# Nanobody design against a Haliotis CHCHD7-like protein

The target was a coiled-coil-helix-coiled-coil-helix domain-containing protein 7-like sequence from Haliotis, possibly a single domain of the full protein.

Target sequence: MASTNGRAINEEERQNKINRSTRQASSDKNPCMTEQQMSYKCLDDNGYDREKCSMCFQNYRNCREFWSRIMTDRKRKGILPVLPAVEDREKVRAEYSHILGW

The binder was a 117-residue nanobody (VHH). Both chains are numbered sequentially, without an antibody numbering scheme.

Starting sequence: QVQLVESGGGLVQSGDSLRLSCTASGRTSDIIQSGWYRQAPGKRRELVADISSGGIIRYADSVKGRFTISRDNTKDTVYLQMNSLKPEDTAVYYCNALSRSNLKDYWGKGTQVTVSS

Backbone model:
């Protein structure tokens, strides 16, 4: 019986359900909303000292680049909607992670 | 996007004052922090002063008490009043803005400030 991974998976599943239920309509158009809000919180918590928040900013920019590449590829292939629907994003993210090397 | 245009640089003597201006155009409502950085030859670019959209102001220790940053939102312009200039203040001064939507920096082309002793 795998004990360590089972515990982490169960807590992660609980967290994901909570996060899913509290997401707002604006996240439908912004697949990186969480990363953006984390960056704003970092700035607020650190008196707008950008150097302390460089990792948060990089994480947000990586997220945006990832989804930008996906949307470009889907547009090229004629797949609609170009930005995947919220319910499809987990699947699409997994598929493209191998292709983009992320 | 956002474009930034600096003005007010020049050659002055130690002890003189200069006022730099940076006017933003484009999607200026997307700016959450504006400020001034400077870079002397052979040195790293360093923060001089910045001001957030909420009014949080920061200064480098080397300029506190001599420089003042201010903002006029009706003109989308940020100012740097530089008093008691020293030769050590000689640098290219760059206007910078941080975008809310993409958290990327926008930079002006820079304006030279030279302080002779």
């Amino acid at each position: 019986m795998a004990s360590t991974n089972g515990r982490a998976i169960n807590e992660e599943e609980r967290q994901n359900k909570i996060n899913r239920s509290t997401r707002q309509a604006s996240s439908d158009k912004n697949p990186c909303m969480t990363e953006q809000q984390m960056s704003y919180k970092c700035l607020d918590d650190n008196g707008y000292d950008r150097e302390k928040c460089s990792m948060c900013f990089q994480n947000y920019r990586n997220c945006r680049e990832f989804w930008s590449r996906i949307m470009t590829d889907r547009k090229r292939k004629g797949i609609l909607p170009v930005l995947p629907a919220v319910e499809d994003r987990e699947k699409v993210r997994a598929e493209y992670s191998h292709i983009l090397g992320w | 996007q956002v474009q930034l245009v600096e003005s007010g640089g020049g050659l002055v003597q130690s002890g003189d004052s200069l006022r730099l201006s940076c006017t933003a155009s484009g999607r200026t409502s997307d700016i959450i922090q504006s400020g001034w950085y400077r870079q002397a030859p052979g040195k790293r670019r360093e923060l001089v002063a910045d001001i957030s959209s909420g009014g949080i102001i920061r200064y480098a220790d080397s300029v506190k008490g001599r420089f003042t940053i201010s903002r006029d939102n009706t003109k989308d312009t940020v100012y740097l009043q530089m008093n008691s200039l020293k030769p050590e203040d000689t640098a290219v001064y760059y206007c910078n803005a941080l975008s809310r939507s993409n958290l990327k920096d926008y930079w002006g082309k820079g304006t030279q400030v030279t302080v002779s002793s």

The site comprised target helix residues Q36, S39, Y40, L43, R50, E51, F57, Y60, R61 and R64, plus loop residues G47, Y48 and D49. All structures and binding outcomes here were predicted from modeled complexes, not measured. Each round changed the parent sequence, meaning the best design up to that point. Changes always refer to the binder.

## Round 1: Q33M+L98F

In CDR1, Q33 lay against target Y48 and R50, hydrogen bonding to R50 and the Y48 backbone. In CDR3, L98 rested on target R50 and F57. The predicted verdict on Q33M+L98F was reduced binding, so the parent stayed.

Both replacements kept the packing, but position 33 lost its hydrogen bonds, a plausible cost of replacing an amide with methionine. Binder Y37 and D50 gained polar contacts with target R50, while binder R58 came unfavorably near that positive charge. Binder R58 and L103 also lost hydrogen bonds.

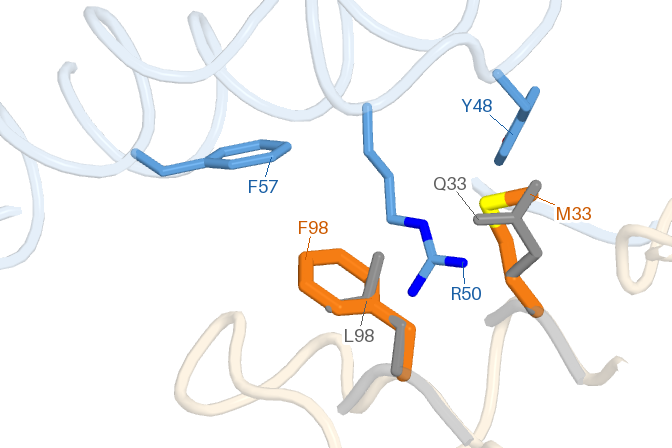
Q33M+L98F by target Y48, R50 and F57, with the old binder overlaid on the new pose (old side chains gray, new orange, target residues blue). Dashes in these pictures mark polar contacts in a single prediction; the text follows the consensus of the predictions, so the two can differ.

## Round 2: N102L+D105E

In CDR3, N102 grazed target Y60, R61 and R64, and D105 formed a salt bridge with target R50. The pair was flagged for a predicted affinity gain and became the parent sequence.

E105 kept the bridge, L102 remained peripheral, and binder R58 lost its hydrogen bond to the target Y48 backbone. Glutamate's longer reach may have suited R50, but the contacts did not explain the gain.

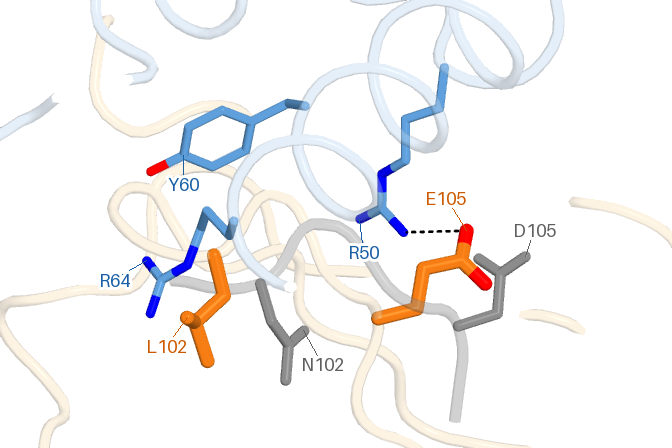
N102L+D105E with target R50, Y60 and R64.

## Round 3: S101M+L103E

In CDR3, S101 made a backbone hydrogen bond to target Y60. L103 sat against target Y40, F57 and Y60, with a backbone hydrogen bond to R61. For predicted binding, S101M+L103E was strongly detrimental and was dropped.

M101 made only glancing contact, and E103 left the aromatic residues for a salt bridge with target R64. Binder I32 and L102 picked up aromatic contacts while L98 and R100 lost theirs. The new bridge probably could not repay the displaced hydrophobic packing.

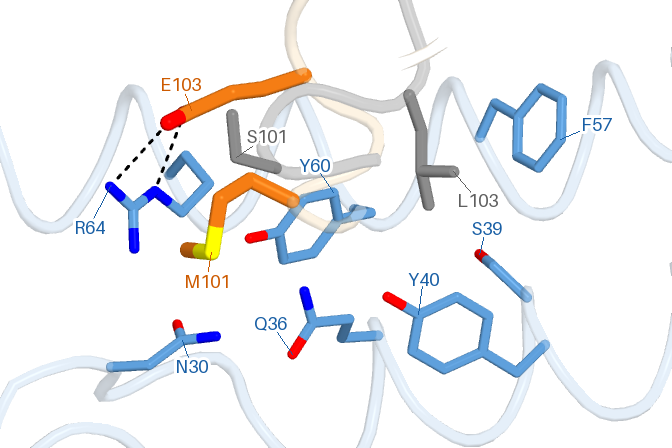
S101M+L103E among target residues including Y40, F57, Y60 and R64.

## Round 4: Q33N+I56V

Q33 hydrogen bonded to target Y48 and R50, and I56 in CDR2 leaned on Y48. The binder carrying Q33N+I56V was predicted to underperform the parent by far and was set aside.

No reliable placement emerged. Each change removed a carbon, so the shorter side chains may have fallen short of Y48.

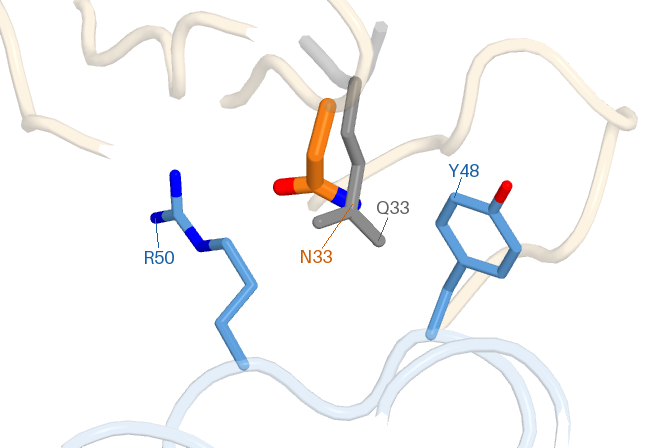
Q33N with target Y48 and R50.

## Round 5: S52D+L102M

S52 in CDR2 touched target Y48, while L102 skimmed Y60, R61 and R64. With S52D+L102M, the nanobody was predicted to be a much poorer binder, and the parent was kept.

The binding mode was uncertain. A carboxylate against a tyrosine ring may have been costly, though the changes were not separated.

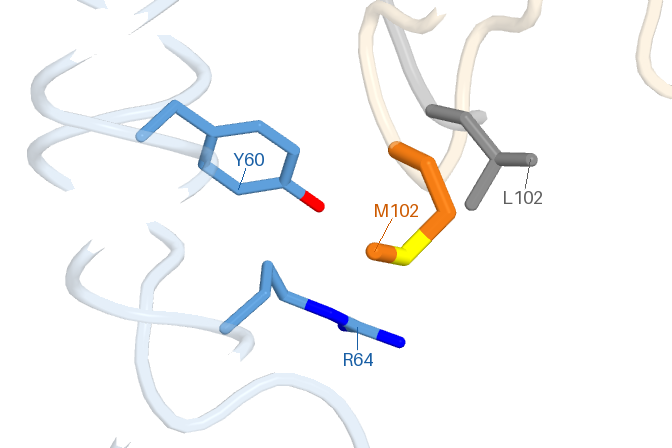
L102M with target Y60 and R64.

## Round 6: S52M+L103M

S52 adjoined target Y48, and L103 contacted Y40, F57 and Y60. The computed verdict was sharply reduced binding, leaving the parent in place.

The complex could not be modeled with confidence. Methionine might have crowded Y48 or fitted the aromatic patch less snugly than leucine.

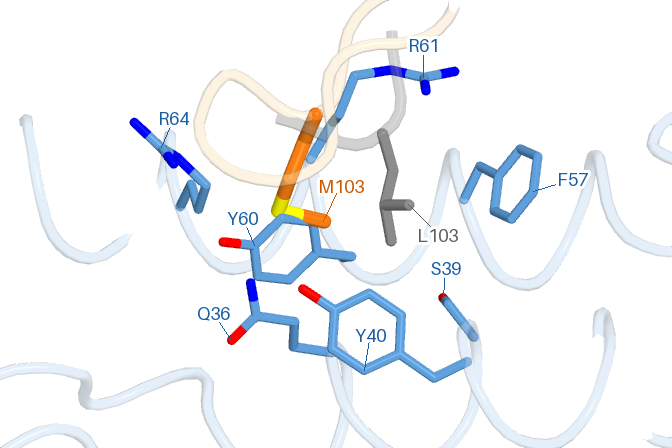
L103M, overlaid on the parent's pose, near target Y40, F57 and Y60.

## Round 7: R58S+L102I

R58 in CDR2 lay against target D49 and formed a salt bridge with it, while L102 sat at the interface edge. The pair was flagged for a predicted affinity loss and discarded.

I102 settled against target R64, but S58 had no lasting contact. The missing salt bridge was the likelier cause.

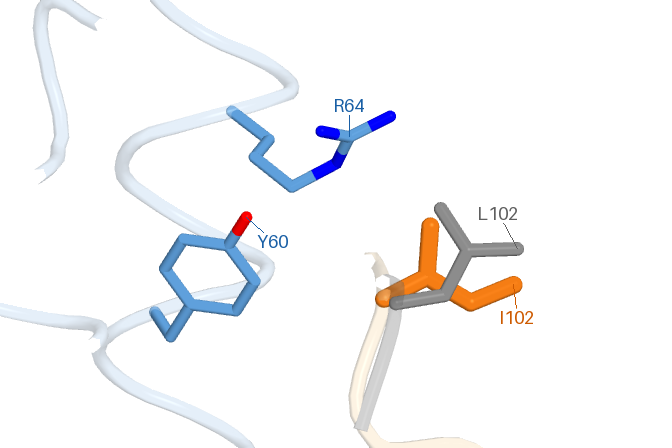
L102I with target Y60 and R64.

## Round 8: R58L+R100F

R58 paired with target D49. R100 in CDR3 rested on target Y40 and made a backbone hydrogen bond to it. The modeled effect on binding was heavily detrimental, so neither change was kept.

The variant had no dependable pose. Leucine could not supply a countercharge for D49, and the part played by F100 was unresolved.

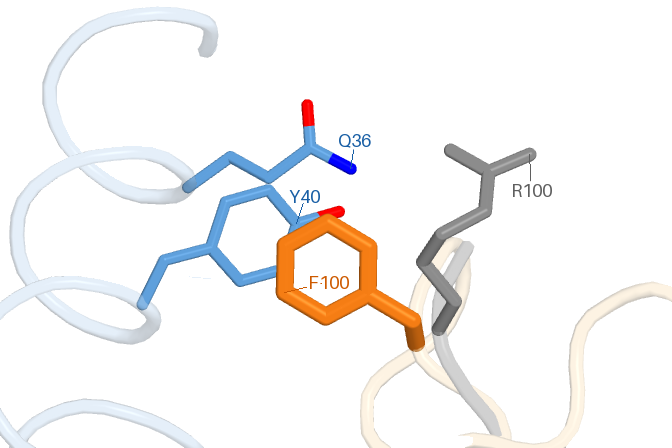
R100F, overlaid on the parent's pose, with target Q36 and Y40.

## Round 9: S34D

S34 in CDR1 only brushed target R50. The binder carrying S34D was predicted to roughly match the parent, which was retained.

D34 stayed just as marginal and formed no salt bridge. Being near an arginine was apparently not enough for an acid to help.

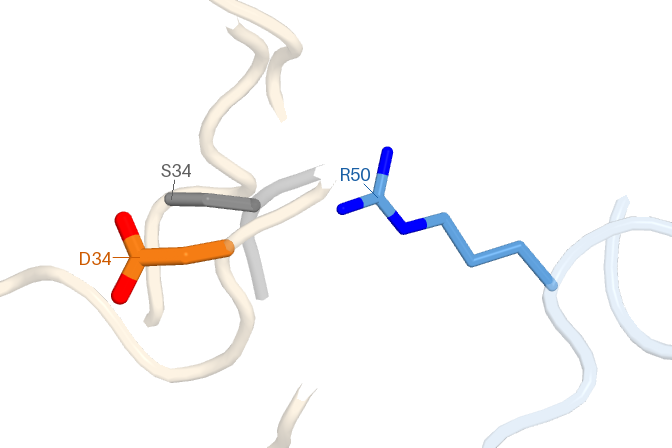
S34D beside target R50.

## Round 10: R58F

R58 supplied the salt bridge to target D49. With R58F alone, the nanobody was expected to be a far poorer binder, and the change was rejected.

F58 held no stable target contact. This single change suggested that bulk could not substitute for arginine's charge.

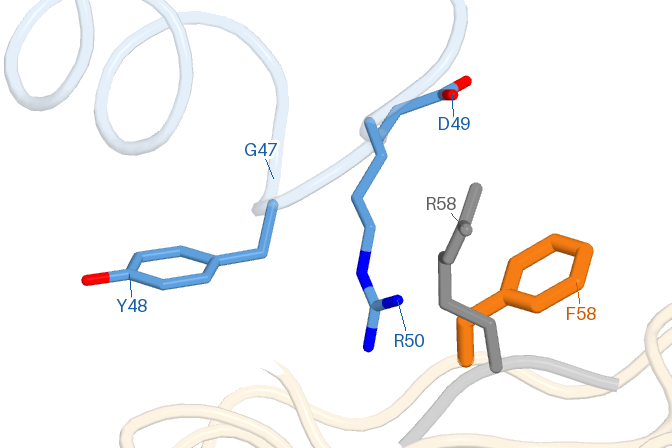
R58F near target G47, Y48, D49 and R50.

## Round 11: L98I+L102P

L98 contacted target R50 and F57, and L102 lightly touched Y60, R61 and R64. The predicted verdict was greatly reduced binding, and the parent stood.

No trustworthy arrangement was found. Isoleucine's branching near the backbone or proline's rigidity could have distorted CDR3.

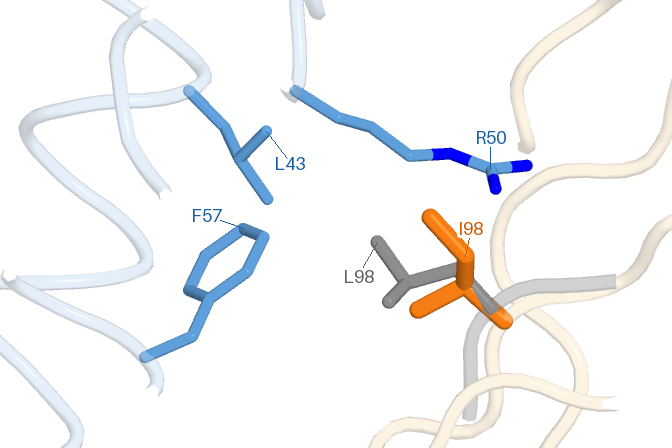
L98I, overlaid on the parent's pose, with target L43, R50 and F57.

## Round 12: S52T+L98D

S52 met target Y48, and L98 lay against R50 and F57. The pair was flagged for a large predicted affinity loss and was not carried forward.

The pose was unresolved. Aspartate might have complemented R50, but it probably suited F57 poorly, and threonine added bulk beside Y48.

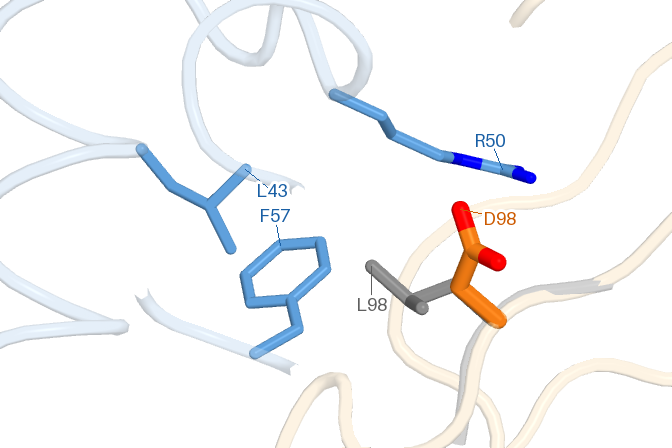
L98D, overlaid on the parent's pose, with target L43, R50 and F57.

## Round 13: S52I+L103R

S52 bordered target Y48, and L103 occupied the patch formed by Y40, F57 and Y60. For computed binding, the pair was highly detrimental and was dropped.

The model gave no firm placement. Arginine would have brought positive charge near target R61 and R64, and isoleucine may have been too large at position 52.

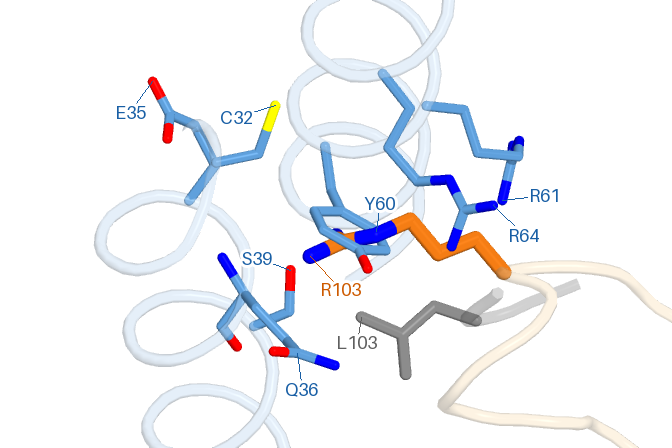
L103R, overlaid on the parent's pose, among target residues including Y60, R61 and R64.

## Round 14: R58M

R58 was the charge partner of target D49. The binder carrying R58M was predicted to fall far below the parent, which remained in use.

Its position on the target was uncertain. Methionine is long and flexible like arginine but uncharged, again pointing to the salt bridge.

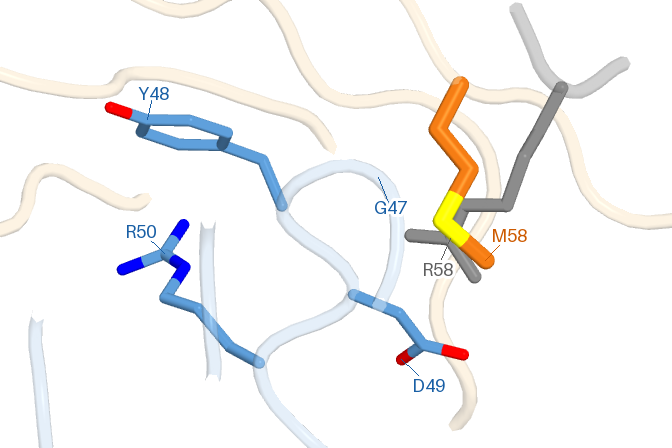
R58M near target G47, Y48, D49 and R50.

## Round 15: K104D

K104 in CDR3 had no persistent target contact in the parent. With K104D, the nanobody was predicted to be a better binder, and it became the parent sequence.

D104 only grazed target R61, without a salt bridge. The charge reversal may have improved general electrostatic attraction to this arginine-rich surface.

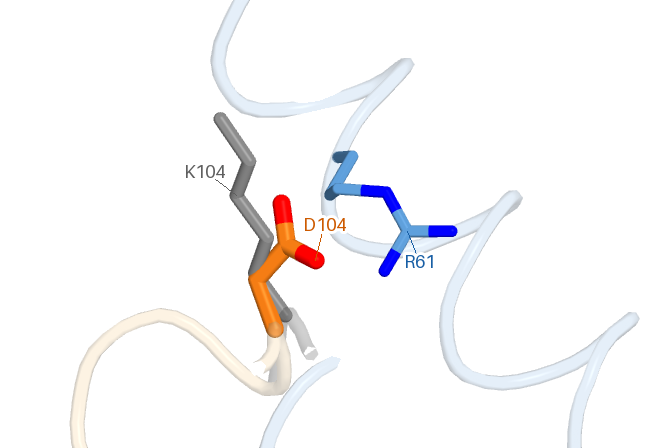
K104D beside target R61.

## Round 16: S101Q+L103F

S101 made a backbone hydrogen bond to target Y60. L103 contacted target S39, Y40, F57 and Y60, with a backbone hydrogen bond to R61. The predicted verdict was improved binding, and both changes were carried forward.

F103 kept those contacts and reached target Q36, while Q101 made a backbone hydrogen bond to R64. Binder L102 engaged target R61 and R64, and I32 met Y40. Binder R100 lost its hold on Y40, and Q33 no longer packed against R50. The larger ring plausibly filled the aromatic patch better, though neither change was tested alone.

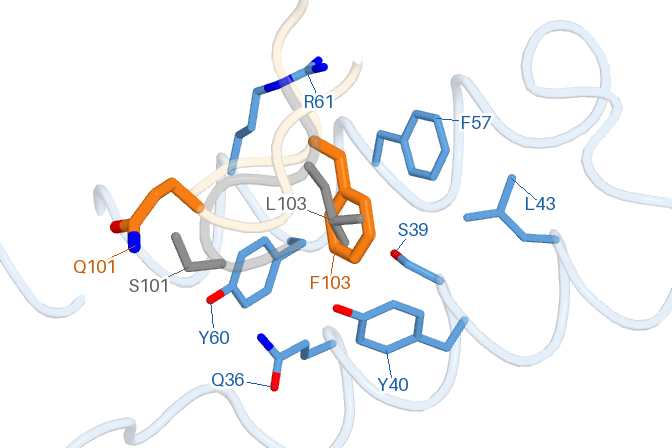
S101Q+L103F among target residues including Q36, Y40, F57 and Y60.

## Round 17: R58L+F103I

R58 touched target Y48 and formed its salt bridge with D49, while F103 spanned the aromatic patch. The pair was flagged for a steep predicted affinity loss and discarded.

No credible pose resulted. Losing the charge, the ring or both could have been responsible.

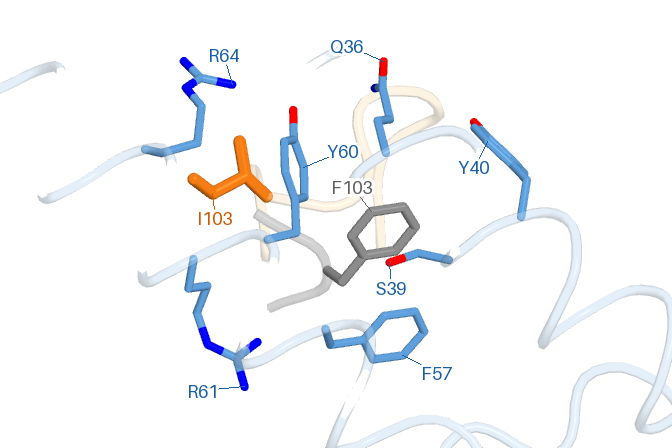
F103I among target residues including Y40, F57 and Y60.

## Best design and what the target wants

The best design came from round 16 and carried S101Q+N102L+L103F+K104D+D105E. It was predicted to bind far better than the starting sequence, with a confidently modeled interface.

Final sequence: QVQLVESGGGLVQSGDSLRLSCTASGRTSDIIQSGWYRQAPGKRRELVADISSGGIIRYADSVKGRFTISRDNTKDTVYLQMNSLKPEDTAVYYCNALSRQLFDEYWGKGTQVTVSS

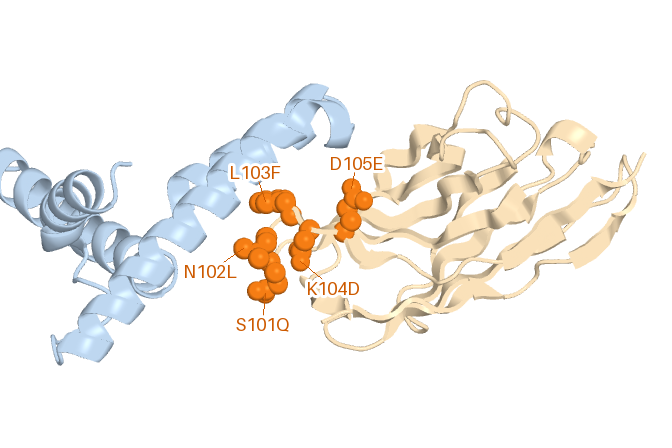
The final complex, with the target pale blue, the binder pale orange and side chains that differ from the start as orange spheres.

At the target's loop, the predictions favored a positive charge at binder position 58, where arginine paired with D49. Binder Q33, S52 and I56 gathered around target Y48, and Q33 also provided hydrogen bonds. Target R50 was met by binder Q33, N96, L98 and an acid at 105, although E105 also lay near the like charge of target E51.

On the helices, the predictions favored a large hydrophobic side chain at binder position 103, with phenylalanine against target Y40, F57 and Y60. Backbone hydrogen bonds tied binder residues 101 to 103 to target R61 and R64, and aspartate was preferred to lysine at 104.

The clearest thing to avoid was an uncharged residue at 58. The predictions also disfavored larger residues at 52, charges at 103 and replacements for Q33 or L98, though that evidence came only from paired changes.